# Shaping a nanobody against a subunit of DNA polymerase V

The target is the autoproteolytic subunit of bacterial DNA polymerase V, an error-prone enzyme that copies past damaged DNA.

Target sequence: MIPYEIEDNLSTENWMVGDVKAGFPSPAEDIHEKLDLIKLLVRNPASTFFFRIDGVSMVDAAMDEGDIIIVDRSIEPYNGCLAVCFIDGGYTVKRVEIHGKELHLLPANESNRSYKPIIVTPDNQFMVWGLVTYVIKKV

The binder is a nanobody of 114 residues.

Starting sequence: DVQLQESGGGLVQAGGSLRLSCAASGSSLRFFTVGWWRQAPGKEREFVARIFLSYFTQLADSVKGRFTISIDSAENTLALQMNRLKPEDTAVYYCFAFDGEKYWGQGTQVTVSS

Co-folded model of the target and the binder:
Amino acid sequence: MIPYEIEDNLSTENWMVGDVKAGFPSPAEDIHEKLDLIKLLVRNPASTFFFRIDGVSMVDAAMDEGDIIIVDRSIEPYNGCLAVCFIDGGYTVKRVEIHGKELHLLPANESNRSYKPIIVTPDNQFMVWGLVTYVIKKV
Amino acid sequence: DVQLQESGGGLVQAGGSLRLSCAASGSSLRFFTVGWWRQAPGKEREFVARIFLSYFTQLADSVKGRFTISIDSAENTLALQMNRLKPEDTAVYYCFAFDGEKYWGQGTQVTVSS
């Protein structure tokens, strides 16, 4: 899994954005705002990276194989954050949790219990590389 | 890339205290796992302490209860408070940063006399 950097020479400002209520149509005249998708999704381009999800260990966190995740390295990690982690030579997506004196990297796939928590020890080459802010799914 | 510079080493009597500091330049420490390693003469470099999430720490068993690691994100510095020092703590102490690549400072000598 290799991060992708964004190219900043493309314009995505095309359509107006409005609120849509569940169950009832909104009047068309309420949809008058322009949307810049890159500006919406990317607060800090220099710290923002994209990963493609490879595997199913995080499906219960709404990340399916082939999804694109947006990762922001400018956000300080916190207990319970969903993050790309570097561990022992590879990138992986996990929920990072503190359990007493242990740092746990949790999968999110309850239907496949072969995905097990990783307990981070001093023997691991480890970092919380960046926080996941968005998942882009093709439906 | 990050450049690391240690300071605060020196000679101290057993039972005394020292505070090591590591100034980082070229990149913010938040992009790295940061910590301290040490190397005594004739021995391999060994783990001392590292810090995650600004407050979660892991320490070597030999220094637990005596050493405290901390990070100052605003000053981009890493600190190691060493209390109740023992002659066995005598070593060159290295600031360490990791982002998939390993980065080391030049080291600072700590000598604990009996």

The site combines target strands, including Phe86, Leu103 and Phe126 to Trp129, with loops, including Arg73 to Asn79 and Val120 to Pro122. The nanobody meets it with its three binding loops (CDR1, CDR2 and CDR3) and framework residue Phe47. Numbering is sequential along each chain, not by an antibody scheme.

All structures and outcomes here are computed predictions, and none comes from an assay. Each step alters the incumbent, meaning the best design so far, and is compared with it. Residues belong to the binder unless assigned to the target.

## Step 1: alanine in place of Ser54, tyrosine in place of Phe56

Predicted binding under these CDR2 replacements is severely impaired, and the starting design remains the incumbent. Ser54 donates a hydrogen bond to target Glu76, while Phe56 rests against target Ile98, Lys101, Glu102 and Leu103. The variant cannot be placed reliably. Removing one hydroxyl or adding the other could be responsible.

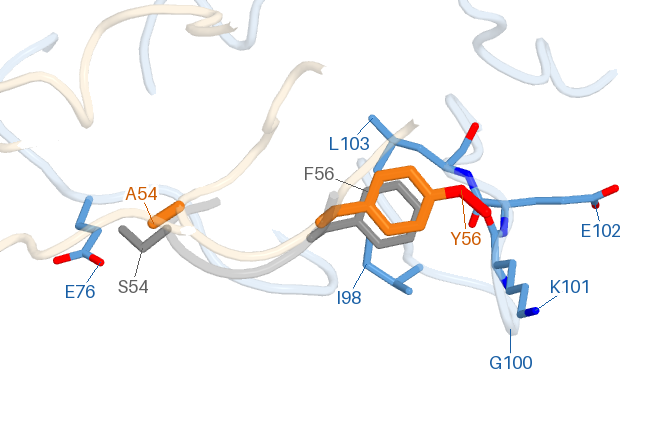
Ala54 and Tyr56 near target Glu76, Ile98 and Leu103, with old side chains gray, new ones orange and target residues blue. Only one of the repeated predictions is pictured each time, with dashes for its possible hydrogen bonds; the text counts only contacts that most of the models share.

## Step 2: aspartate in place of Arg30, proline in place of Gly100

This pair seems to enhance predicted affinity, and both replacements are carried forward. In CDR3, Gly100 only grazes target Phe86, whereas proline sits against it and may also stiffen the loop. In CDR1, Asp30 gives up arginine's contact with target Ser74. Phe31 takes over that contact but loses its backbone hydrogen bond to target Arg73. Proline offers the readier explanation, though its effect is not isolated.

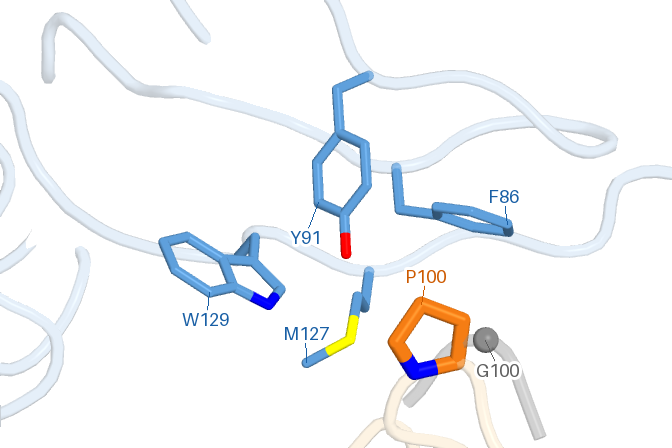
Proline in place of Gly100, with target Phe86, Tyr91, Met127 and Trp129.

## Step 3: tryptophan in place of Phe52, asparagine in place of Gln58, isoleucine in place of Phe98

The triple change badly hurts modelled binding and is dropped. In the incumbent, Phe52 lies against target Leu103 and Phe126, Gln58 hydrogen-bonds to the backbone of target Val120, and Phe98 touches target Phe86, Gln125 and Phe126. No dependable arrangement emerges for the variant. Tryptophan may be too bulky, asparagine too short or isoleucine the wrong shape.

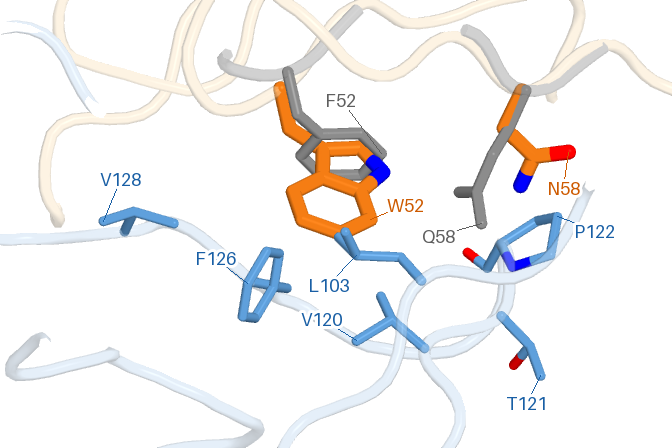
Trp52 and Asn58 overlaid on the earlier design's pose, with target Leu103, Val120 and Phe126.

## Step 4: asparagine in place of Arg50, tryptophan in place of Pro100

The prediction is a steep decline in affinity, so the incumbent stays. Arg50, in CDR2, lies along target Pro122 and hydrogen-bonds to the backbone of target Thr121 and Asn124. Asparagine probably cannot reach that far, and tryptophan may crowd target Phe86. The variant's position is too uncertain to check either idea.

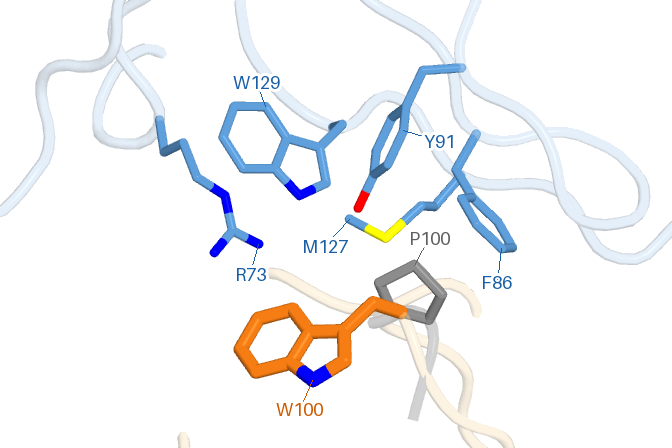
Tryptophan in place of Pro100, with target Phe86, Met127 and Trp129.

## Step 5: methionine in place of Arg50, valine in place of Phe52

Applied to the incumbent, this pair strongly disfavors computed binding and is discarded. No convincing complex is found. Methionine keeps much of arginine's length but cannot donate its hydrogen bonds, and valine may fall short of target Leu103 and Phe126.

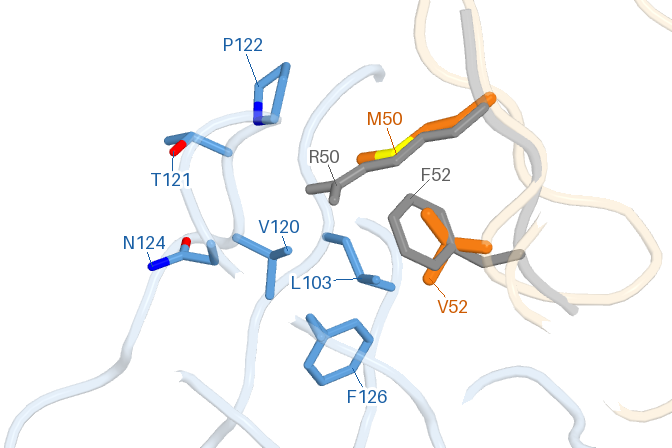
Met50 and Val52, with target Leu103, Thr121, Asn124 and Phe126.

## Step 6: arginine in place of Phe31, leucine in place of Phe98

Next to the incumbent, this variant is predicted to bind about equally well, and it is not adopted. Arg31 trades the ring's contacts with target Arg73 and Ser74 for a hydrogen bond to the backbone of that arginine. Leu98 keeps target Gln125 and Phe126 but loses target Phe86. Neither ring appears indispensable, although a gain could be masking a loss.

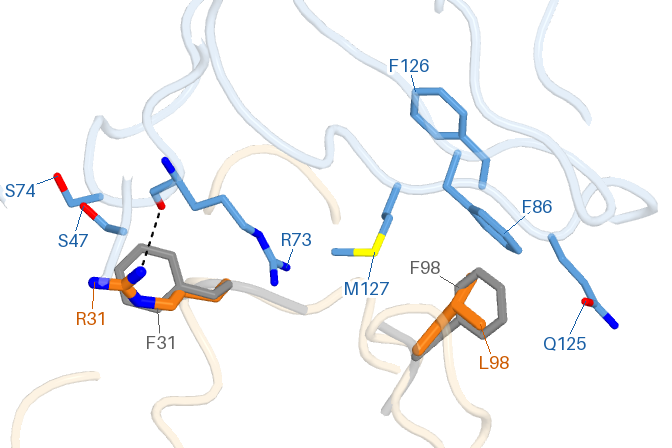
Arg31 and Leu98, with target Arg73, Ser74, Phe86, Gln125 and Phe126.

## Step 7: tyrosine in place of Phe56, aspartate in place of Pro100

Expected binding is greatly impaired, leaving the incumbent unchanged. The variant finds no trustworthy placement. Aspartate would bring a charge up to the nonpolar ring of target Phe86. Tyr56 features in a second large loss, which makes its hydroxyl suspect, but again it has company.

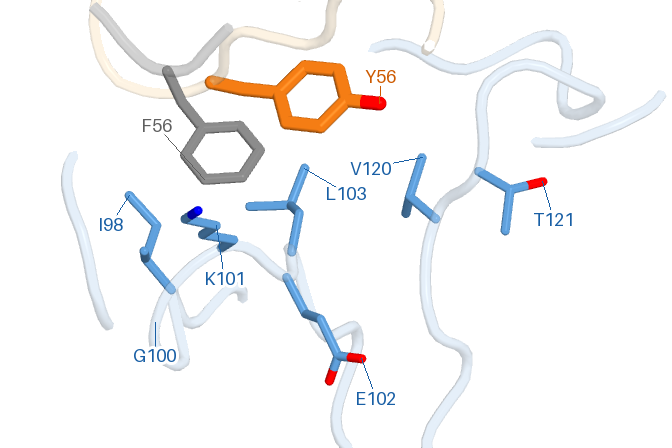
Tyr56 overlaid on the earlier design's pose, with target Ile98, Lys101, Glu102 and Leu103.

## Step 8: serine in place of Thr33, lysine in place of Tyr55, glutamate in place of Asp99

These replacements seem to diminish predicted affinity sharply, and none is kept. Thr33 in CDR1 hydrogen-bonds to the backbone of target Phe126, Tyr55 leans on target Ile98, and Asp99 touches target Met127. Serine and glutamate retain the original functional groups, yet the variant has no well-defined position. The contacts do not identify the cause.

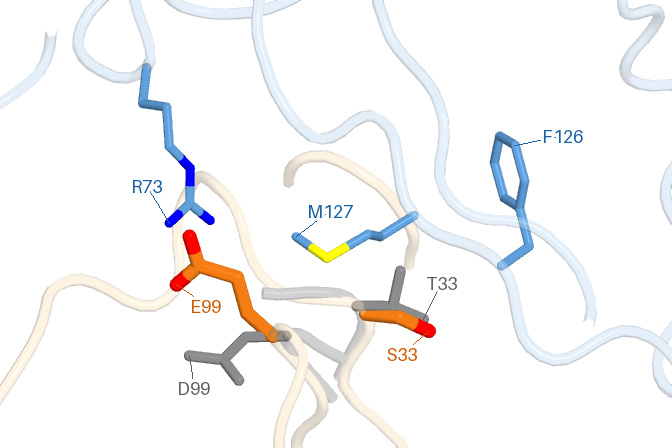
Ser33 and Glu99 overlaid on the earlier design's pose, with target Arg73, Phe126 and Met127.

## Step 9: leucine in place of Phe31, methionine in place of Phe32, asparagine in place of Lys102

This change helps modelled binding, and all three replacements enter the incumbent. Leu31 keeps target Ser74 and exchanges target Arg73 for Glu76. Met32 and Asn102, like their predecessors, only brush target Met127 and Gln125, respectively. Leu53 gains target Tyr78, and Asp30 comes against target Glu76 despite their like charges. A better seating of CDR1 may outweigh that repulsion.

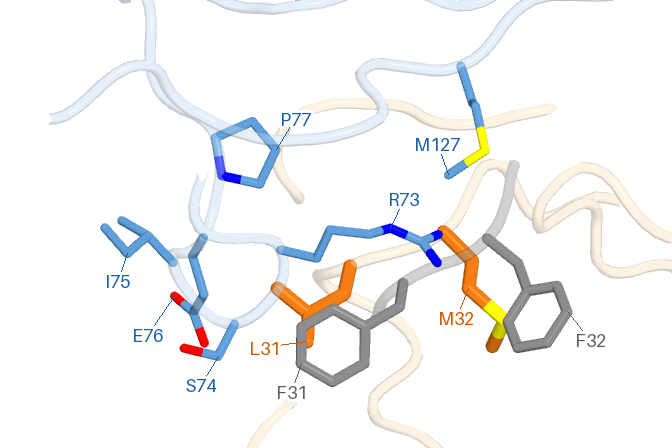
Leu31 and Met32, with target Arg73, Ser74, Glu76 and Met127.

## Step 10: asparagine in place of Phe52, glycine in place of Pro100

Computed affinity falls far below the incumbent's, and the pair is rejected. By now Pro100 nestles against target Phe86, Met127 and Trp129. Glycine removes its ring, while asparagine offers a polar amide to hydrophobic target Leu103 and Phe126. Either could explain why no credible complex forms.

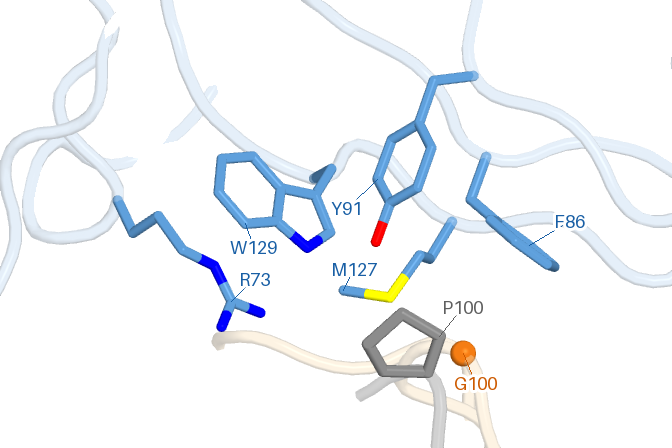
Glycine in place of Pro100, with target Phe86, Met127 and Trp129.

## Step 11: histidine in place of Arg50, phenylalanine in place of Leu53, tryptophan in place of Phe98

This trio heavily disfavors predicted binding and is set aside, with its placement unresolved. Histidine probably cannot reproduce arginine's backbone hydrogen bonds. The other replacements add bulk where contact already exists: Leu53 meets target Pro77 and Tyr78, and Phe98 meets target Phe86 and Gln125 to Met127.

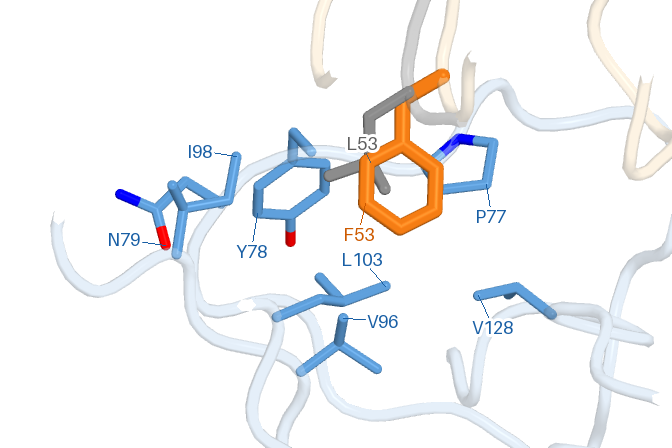
Phenylalanine in place of Leu53, with target Pro77, Tyr78, Val96 and Ile98.

## Step 12: leucine in place of Phe52, aspartate in place of Tyr55

This variant is predicted to bind better and becomes the incumbent. Leu52 preserves the contacts with target Leu103 and Phe126, while Asp55 largely withdraws from target Ile98. Leu53 leaves target Tyr78 and gains target Val96 and Leu103. Smaller neighbors may let it settle into this hydrophobic patch. Unlike the other residues tried at position 52, leucine combines nonpolar character with moderate reach.

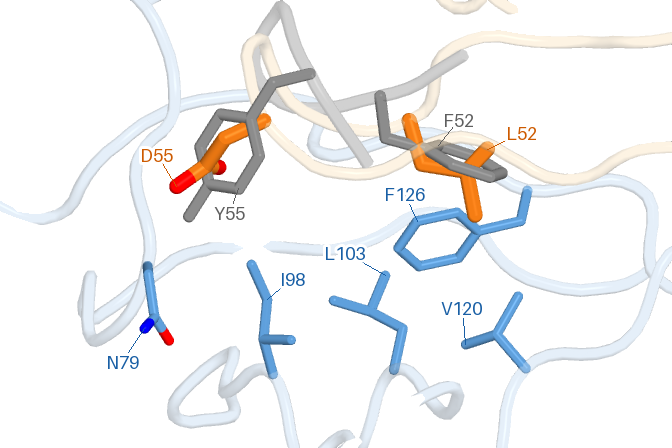
Leu52 and Asp55, with target Ile98, Leu103 and Phe126.

## Step 13: valine in place of Leu31, threonine in place of Pro100

Modelled binding under this pair is impaired, so the incumbent stands. The shorter Val31 loses target Ser74 and Glu76 and only skims target Arg73 and Met127. Thr100 keeps target Phe86 but loses target Met127 and Trp129. Ser54 gains a hydrogen bond to target Glu76 as Asp30 loses contact there, apparently too little to offset the thinner packing.

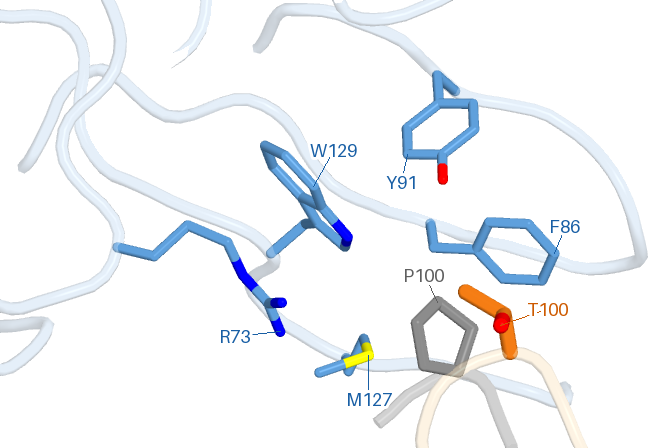
Threonine in place of Pro100, with target Phe86, Met127 and Trp129.

## Step 14: arginine in place of Leu31, aspartate in place of Met32, leucine in place of Pro100

These replacements seem to diminish computed affinity greatly and are not retained. Arg31 touches target Ser74 and hydrogen-bonds to the backbone of target Ser74 and Ile75. Leu100 keeps proline's partners, Leu53 gains target Val128, and Asp32 makes no lasting contact. These contacts do not explain the loss. The new charge at position 32 or a less constrained CDR3 may matter.

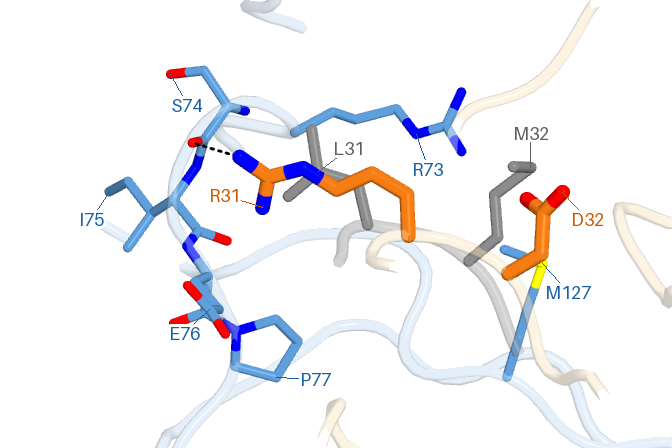
Arg31 and Asp32, with target Ser74, Ile75, Glu76 and Met127.

## Step 15: phenylalanine in place of Thr33, isoleucine in place of Pro100

The change hurts predicted binding severely, and the incumbent holds. The variant cannot be positioned with any certainty. Phenylalanine lacks the hydroxyl that bonds to the backbone of target Phe126 and may crowd target Met127. Isoleucine is nonpolar but lacks proline's backbone constraint.

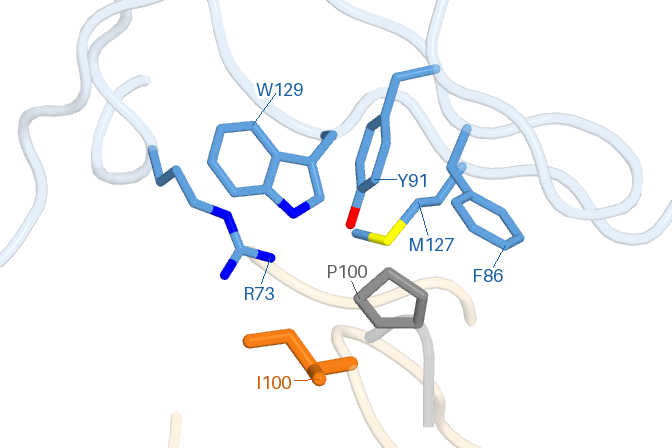
Ile100 overlaid on the earlier design's pose, with target Phe86, Met127 and Trp129.

## The resulting design

The best design comes from step 12 and carries Asp30, Leu31, Met32, Leu52, Asp55, Pro100 and Asn102. It is predicted to bind far better than the start, with a confidently modelled interface.

Final sequence: DVQLQESGGGLVQAGGSLRLSCAASGSSLDLMTVGWWRQAPGKEREFVARILLSDFTQLADSVKGRFTISIDSAENTLALQMNRLKPEDTAVYYCFAFDPENYWGQGTQVTVSS

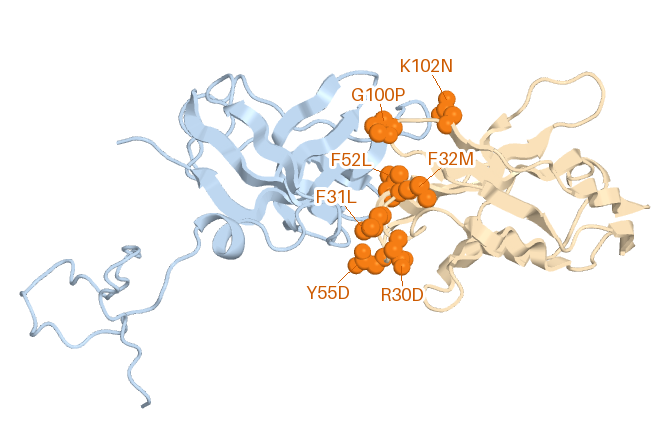
The whole final complex, with the target pale blue, the binder pale orange and side chains that differ from the start as orange spheres.

## What this target wants

The predictions favor nonpolar side chains of well-matched size: leucines at positions 52 and 53 and Phe56 around target Leu103, Phe98 against target Phe126, and Leu31 beside target Ser74 and Glu76. They favor proline at position 100, against target Phe86, Met127 and Trp129.

They also favor keeping the hydrogen bonds that Thr33, Arg50 and Gln58 make to the target's backbone. Phe47 rests on target Pro122, and Asp99 forms a salt bridge with target Arg73.

Choices to avoid are replacing Arg50, Thr33 or Pro100, tyrosine at position 56, tryptophan at 52 or 98, and short or polar residues at 52. Every step combines replacements, so these preferences are inferred from patterns and none is established alone.